Mutating a nanobody against a MarR family regulator

The target was a DNA-binding MarR family transcriptional regulator from Bacillota, possibly just one domain: MNSSQAILLSHIYQSIEEHIEINRKYLEKTMALSGPSVTNLLNGLEKSGFITRSSNPDDGRNLRIDLTAKAKQFLSERSDAFSKSEELITQGMSDAEKAMFASLLTRAFENVEKQPPK

The starting binder was a 122-residue nanobody: QVQLQESGGGLVQPGGSLRLSCSASGSLFNAYTYGWYRQALGKQRELVANILPNGVTQYIDSVKGRFTISRDNAKNMVYLQMNSLKPEDTAVYFCNAALLFQGIILEKYRYWGQGTQVTVSS

Predicted complex (target, then binder):
Amino acid sequence: MNSSQAILLSHIYQSIEEHIEINRKYLEKTMALSGPSVTNLLNGLEKSGFITRSSNPDDGRNLRIDLTAKAKQFLSERSDAFSKSEELITQGMSDAEKAMFASLLTRAFENVEKQPPK
Amino acid sequence: QVQLQESGGGLVQPGGSLRLSCSASGSLFNAYTYGWYRQALGKQRELVANILPNGVTQYIDSVKGRFTISRDNAKNMVYLQMNSLKPEDTAVYFCNAALLFQGIILEKYRYWGQGTQVTVSS
Repeated sequence: MNSSQAILLSHIYQSIEEHIEINRKYLEKTMALSGPSVTNLLNGLEKSGFITRSSNPDDGRNLRIDLTAKAKQFLSERSDAFSKSEELITQGMSDAEKAMFASLLTRAFENVEKQPPK
Repeated sequence: QVQLQESGGGLVQPGGSLRLSCSASGSLFNAYTYGWYRQALGKQRELVANILPNGVTQYIDSVKGRFTISRDNAKNMVYLQMNSLKPEDTAVYFCNAALLFQGIILEKYRYWGQGTQVTVSS
């Protein structure tokens, strides 16, 4: 599981939890990836047993994907590991400082991902 | 802490339009993903639309083409333009703010508004 696969899997989980049909363009834009790159990540996730897909694809804009038990366990562990790291990094911060740090970190990552291509 | 205040709800006839507004307190408005959720009587709260910091939007199928979510980072405002309203759109609508970091929703920093009632009835 590489970082891009883990991030993609997390977005799939969120779409399923919110009862949104998984939109290919959403994944491409959110991850700043091309259509073929998203397809390659999905293929890798399926081969590794994290997702199953329908054999009858729609028009390519919406995806029929199910998460396996392996995927759900991985995502739970990833969320727990992030929470533990956040607690360690923010030791000694007030609740207000922690909220500020989390929002600033999120904004910083969005700025990096929005960099235009050369 | 983010505080959210919705406005713009009301009673409207089928086929009518409403624009919901959500004001967000705080200097970090730009970092949040904002969403509109709705809860009809006797039902669970459901997502209607999201808008990410980069402007990417999502909609549930039942509102696509009728509803438009937008954000104004200069005014710390989130909007939901609702057109071609149907009786099934009747619900309390809630504004939501969340931090989405590398696909993880940071639940400690999720905030909800009080809700605004939308009623679609002839």

Numbering is sequential along each chain, rather than by an antibody scheme. All structures and binding changes here were calculated from predicted interfaces, and none was measured.

The site was mostly helical. The binder's CDR3 reached target Gln14, Arg78, Phe82, Glu86 and the helix spanning Lys98 to Phe109, which CDR1 also touched. CDR2 and the framework covered target Glu18, Ile20 and Tyr26. Each round was built on and compared with the best design so far, the reference.

Round 1. Together, p.Ala98Gly and p.Phe101Tyr were predicted to diminish binding sharply. Binder Phe101 had rested against target Phe82, Leu105 and Phe109, while binder Ala98 had no lasting contact. The variant could not be placed reliably, leaving open whether a looser CDR3 base or the added hydroxyl mattered.

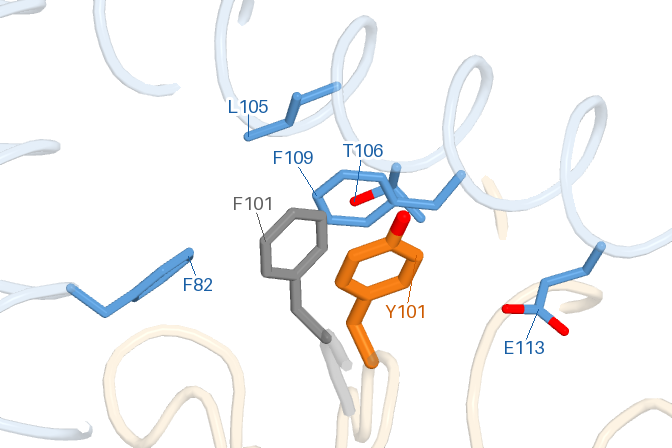
Mutation p.Phe101Tyr near target Phe82, Leu105 and Phe109; close-ups show old side chains gray, new ones orange and target residues blue. Dashes in these pictures mark polar contacts in a single prediction; only those that persist from model to model count as bonds in the text.

Round 2. Pairing p.Ile105Arg with p.Tyr109Met gave a large predicted loss. Binder Ile105 had touched target Gln14, and binder Tyr109 had hydrogen-bonded to target Glu86 while covering Lys98, Ala99 and Ala102. Methionine cannot donate that bond, but no dependable complex emerged to test this explanation.

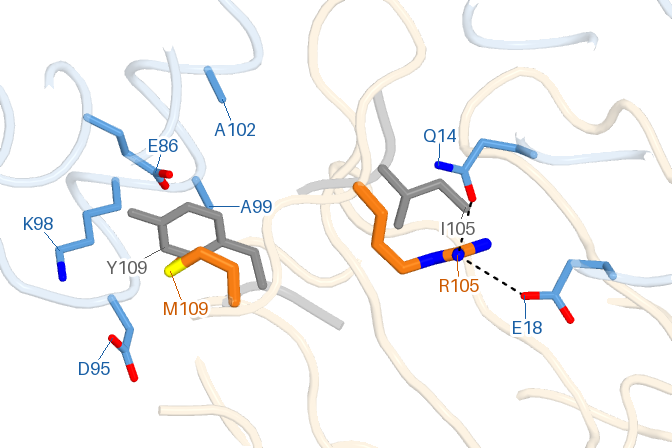
Mutations p.Tyr109Met and p.Ile105Arg with target Gln14, Glu86 and Lys98.

Round 3. With p.Gln58Arg and p.Phe101Leu, the design came out ahead in the prediction and became the reference. Binder Arg58 kept glutamine's contacts with target Ile20 and Tyr26, and its longer, donor-rich side chain added hydrogen bonds to Ser15 and the Glu21 backbone. Binder Leu101 retained both target phenylalanines but lost Leu105. The new bonds were a plausible, though not isolated, cause.

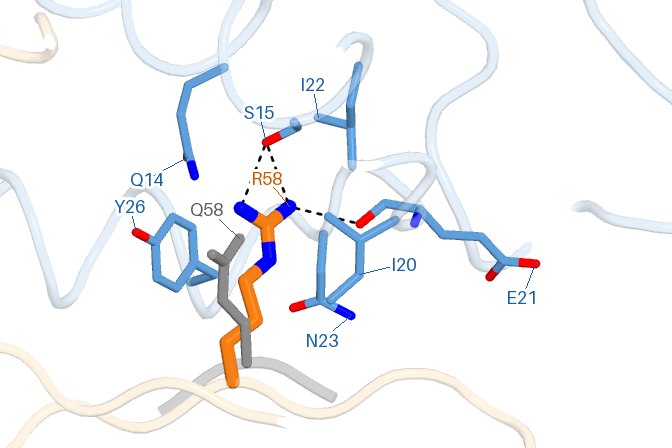
Mutation p.Gln58Arg with target Ser15, Ile20, Glu21 and Tyr26.

Round 4. The calculation strongly disfavored p.Leu99Pro with p.Tyr111Val. Binder Leu99 had lain against target Ala102, Ser103 and Thr106, whereas binder Tyr111 only grazed target Ala99. Neither replacement held a contact, the binder shifted, and its Ala31 and Tyr32 left target Ser103. Proline may have both removed packing and distorted CDR3.

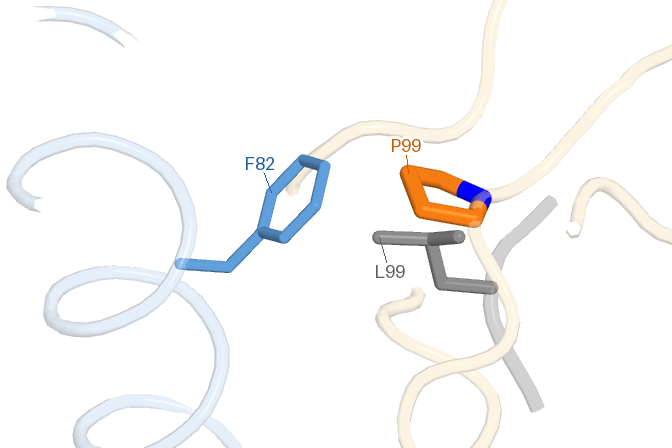
Mutation p.Leu99Pro near target Phe82, with the old binder laid onto the new pose.

Round 5. Combining p.Arg58Gln and p.Leu101Tyr was predicted to be harmful. The restored glutamine lost both hydrogen bonds, although binder Tyr101 reached target Phe82, Leu105 and Phe109. This supported arginine's value, and since tyrosine could be accommodated here, it cast suspicion on the glycine in round 1.

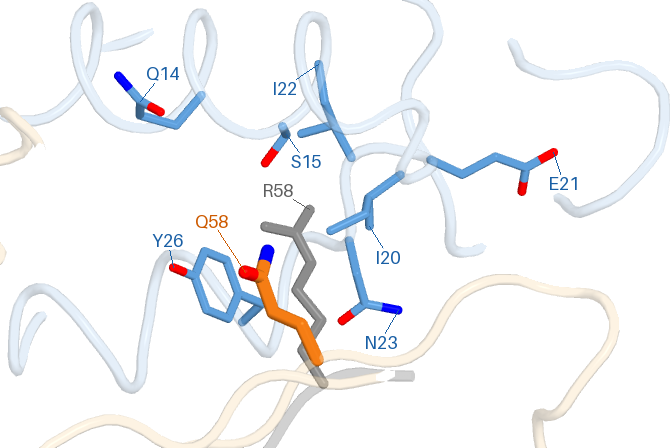
Mutation p.Arg58Gln with target Ser15, Ile20 and Glu21.

Round 6. On its own, p.Ile104Arg was predicted to boost binding and was carried forward. The isoleucine had leaned on target Arg78; the arginine met Ser79 instead, with its charge close to Arg78. Binder Gln102 lost its backbone hydrogen bond to target Arg78, while binder Arg110 gained a salt bridge to target Glu18. These mixed changes did not clearly explain the gain.

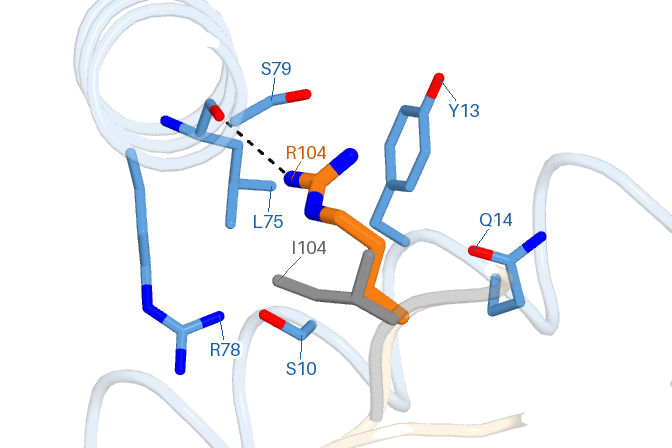
Mutation p.Ile104Arg with target Arg78 and Ser79.

Round 7. A variant carrying p.Leu101Asn and p.Tyr109Phe fell far behind in the prediction. Binder Asn101 traded target Phe82 and Phe109 for a hydrogen bond to Thr106, probably a poor exchange beside such a hydrophobic patch. The binder's new phenylalanine still covered target Lys98, Ala99 and Ala102 but lacked the hydroxyl for Glu86.

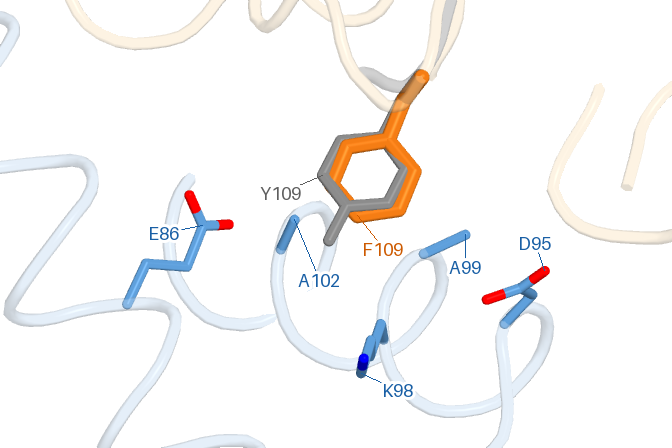
Mutation p.Tyr109Phe with target Glu86, Lys98 and Ala102.

Round 8. Introducing p.Asn54Arg and p.Gly103His brought a large predicted loss. Binder Asn54 had skimmed target Lys29 and Glu110, and binder Gly103 had skimmed target Ile7, Ser10, His11 and Gln14. No trustworthy placement resulted; histidine may have been too bulky there, or the loop may have needed glycine's flexibility.

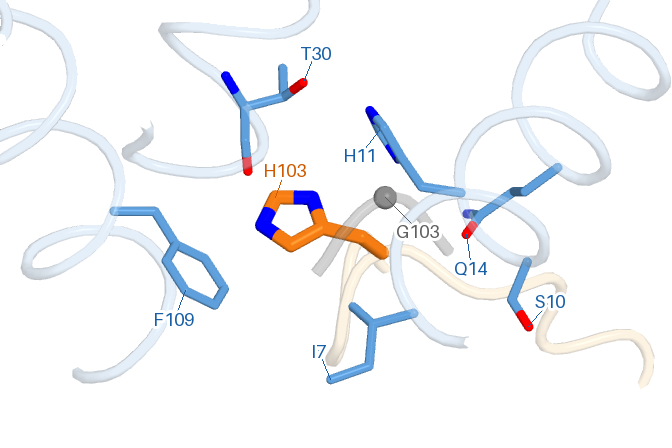
Mutation p.Gly103His with target Ile7, Ser10, His11 and Gln14.

Round 9. The pair p.Leu99Ile and p.Tyr109Leu was predicted to be very harmful. Binder Ile99 touched only target Ala99, and binder Leu109 met target Asp95 and Lys98 without bonding to Glu86. Binder Leu28 moved from target Ser103 and Leu104 toward Ala96 and Ala99, suggesting slippage along the helix despite both replacements being hydrophobic.

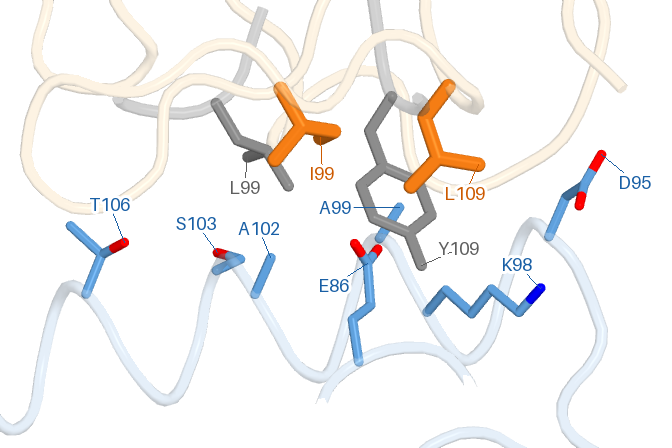
Mutations p.Tyr109Leu and p.Leu99Ile with target Asp95, Lys98 and Ala99.

Round 10. Mutations p.Leu52Arg and p.Tyr111Gln were heavily disfavored by the calculation. Binder Leu52 had sat against target Tyr26, while binder Tyr111 was peripheral. A charge may have suited that aromatic contact poorly, but the predicted complex was too uncertain to tell.

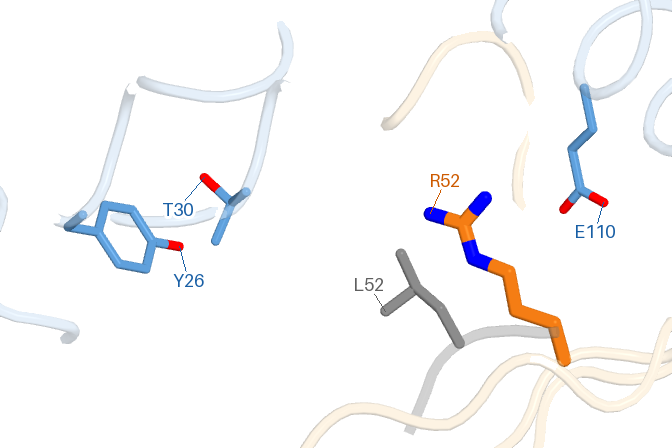
Mutation p.Leu52Arg with target Tyr26, Thr30 and Glu110.

Round 11. Combining p.Leu52Tyr and p.Tyr111Thr produced a predicted gain and a new reference. Binder Tyr52 kept the contact with target Tyr26, now between two aromatic residues, while binder Thr111 stayed clear of the target. Binder Asn50 gained a hydrogen bond to target Glu18, and binder Leu47 reached Ile20, though binder Tyr37 lost some packing. This face may have seated better, but neither mutation was tested alone.

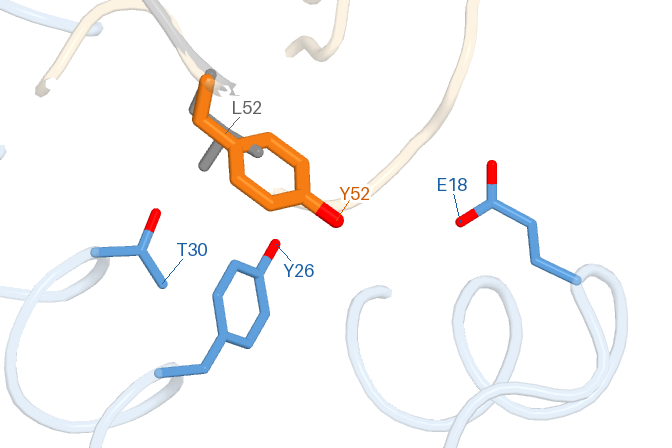
Mutation p.Leu52Tyr with target Glu18, Tyr26 and Thr30.

Round 12. With p.Tyr52Lys and p.Arg58Met, predicted binding diminished greatly. Binder Lys52 left target Tyr26 and only brushed Thr30. Binder Met58 preserved the packing against target Ile20 and Tyr26 but neither hydrogen bond, and binder Asn50 released target Glu18. Nonpolar contact alone seemed insufficient at position 58, although the lysine confounded this reading.

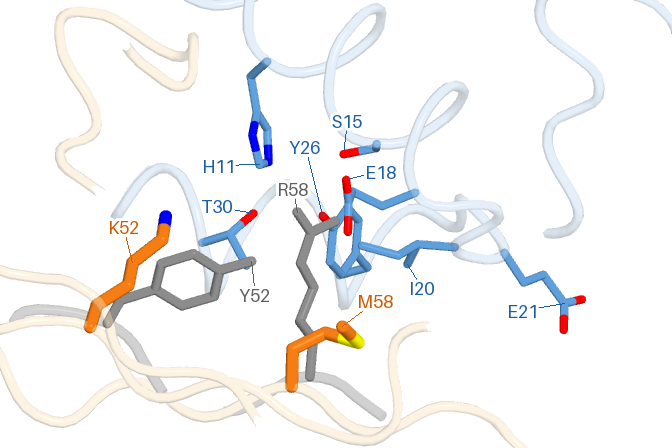
Mutations p.Arg58Met and p.Tyr52Lys with target Ser15, Glu21 and Tyr26.

Round 13. The single mutation p.Leu106Val came out far behind in the prediction. Leucine had reached target Phe82, whereas the shorter valine merely grazed Glu86. Binder Leu99 also lost target Thr106, and new contacts from binder Gln102 and Arg104 did not compensate. Reach apparently mattered as well as hydrophobicity.

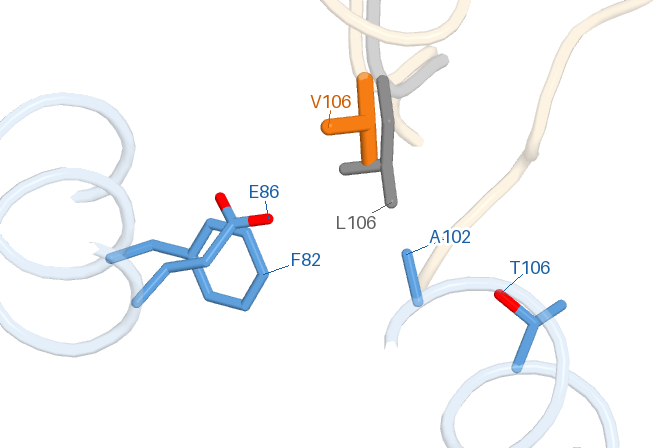
Mutation p.Leu106Val with target Phe82 and Glu86.

Round 14. Together, p.Tyr59His and p.Tyr109Phe were strongly disfavored by the calculation. Binder position 59 remained marginal beside target Ile20. The phenylalanine again kept its helix contacts without bonding to target Glu86, and binder Asn50 lost its bond to target Glu18. The missing hydroxyl was the likelier cause, though it was not isolated.

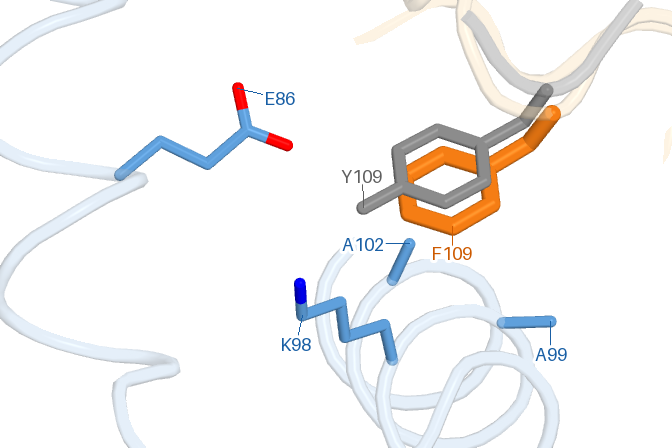
Mutation p.Tyr109Phe with target Glu86, Lys98, Ala99 and Ala102.

Round 15. A large predicted loss followed p.Asn50Asp with p.Leu106Gln. Aspartate gave up the hydrogen bond to target Glu18, as expected for two like charges, and polar glutamine scarcely met target Phe82. Binder Arg58 and Ile105 also lost hydrogen bonds, which new ones from binder Tyr52 and Gln102 evidently did not offset.

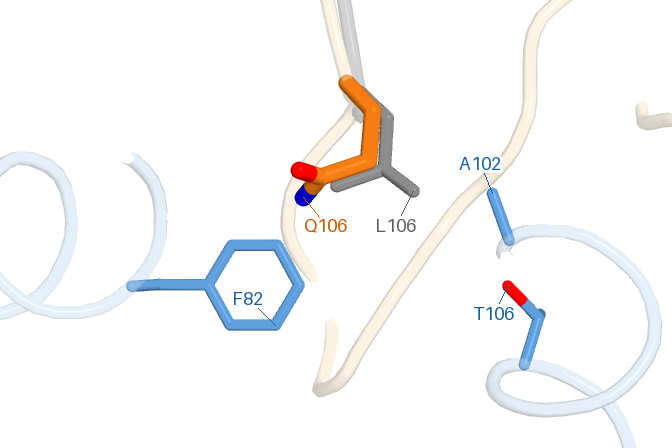
Mutation p.Leu106Gln with target Phe82, Ala102 and Thr106.

Round 16. Mutations p.Leu28Tyr and p.Arg110Leu were predicted to be severely harmful. Binder Leu28 had nestled against target Met100, Ser103 and Leu104; binder Arg110 by now only skirted target Gln14 and Glu18. With no reliable complex, crowding by tyrosine and loss of charge both remained possible causes.

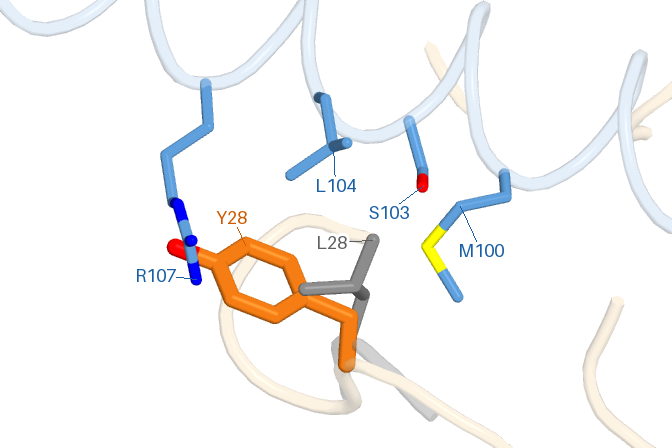
Mutation p.Leu28Tyr near target Met100, Ser103 and Leu104, with the variant laid onto the earlier pose.

Round 17. Alone, p.Leu99Tyr was predicted to diminish binding steeply. Tyrosine kept target Ser103 but lost Ala102 and Thr106, and binder Leu28 came off target Ser103 and Leu104. Considered with proline and isoleucine, this suggested that the spot required leucine's particular shape.

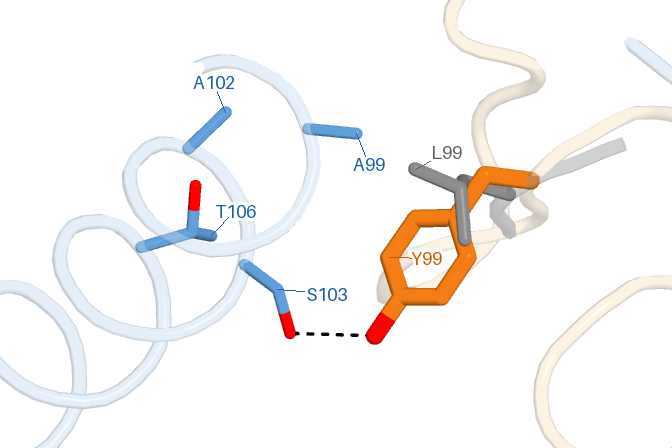
Mutation p.Leu99Tyr with target Ala102, Ser103 and Thr106.

Round 18. The combination of p.Ala31Trp and p.Tyr109Met landed far behind in the prediction, without a credible placement. Binder Ala31 had lightly touched target Ser103, Thr106 and Arg107, perhaps leaving too little room for tryptophan. Methionine again removed the donor for target Glu86.

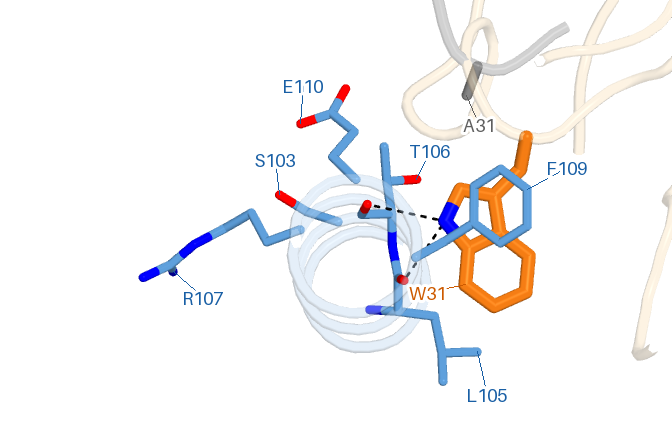
Mutation p.Ala31Trp with target Ser103, Thr106 and Arg107.

Round 19. Pairing p.Gly103Asp with p.Glu107Asn gave a large predicted loss and no dependable complex. Both original residues had made only glancing contacts, including with target Gln14, so these explained little. As in round 8, a side chain at binder position 103 may have crowded the helix or strained the loop.

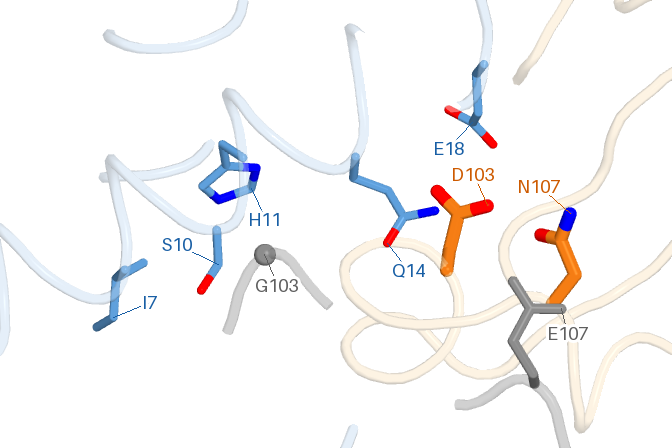
Mutations p.Gly103Asp and p.Glu107Asn near target His11 and Gln14, with the variant laid onto the earlier pose.

The best design was that of round 11, carrying p.Leu52Tyr, p.Gln58Arg, p.Phe101Leu, p.Ile104Arg and p.Tyr111Thr. It came out far ahead of the start in the prediction, with a confidently modelled interface: QVQLQESGGGLVQPGGSLRLSCSASGSLFNAYTYGWYRQALGKQRELVANIYPNGVTRYIDSVKGRFTISRDNAKNMVYLQMNSLKPEDTAVYFCNAALLLQGRILEKYRTWGQGTQVTVSS

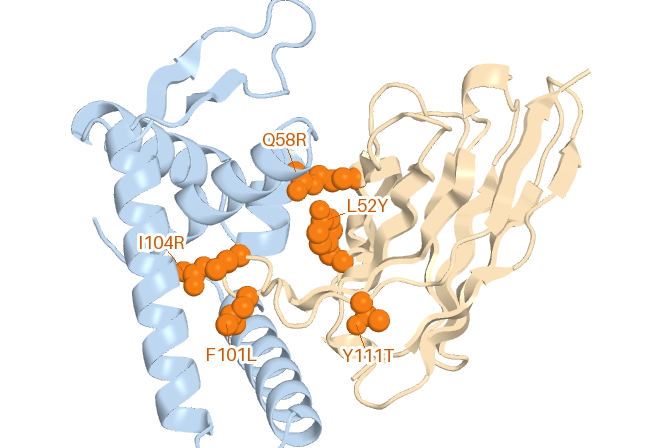
The final complex, with the target pale blue, the binder pale orange and side chains differing from the start as orange spheres.

Against this target, the predictions favored closely fitted hydrophobic side chains: binder Leu99 and Leu28 on the helix around target Ser103, and binder Leu101 and Leu106 on the patch around target Phe82. Around these they favored hydrogen-bond donors, with binder Tyr109 serving target Glu86, binder Asn50 and Tyr37 serving target Glu18, and binder Arg58 reaching target Ser15 and the Glu21 backbone. Binder Lys108 kept a salt bridge to target Glu86, binder Tyr52 suited target Tyr26, and arginine was preferred to isoleucine at binder position 104 for unclear reasons.

The clearest things to avoid were enlarging binder Leu99 and shortening binder Leu106, each disfavored on its own. Paired mutations also argued, less directly, against removing the binder's Tyr109 hydroxyl, replacing its Gly103, adding bulk at positions 28 or 31, making 101 or 106 strongly polar, or placing an acid at 50 or a positive charge at 52.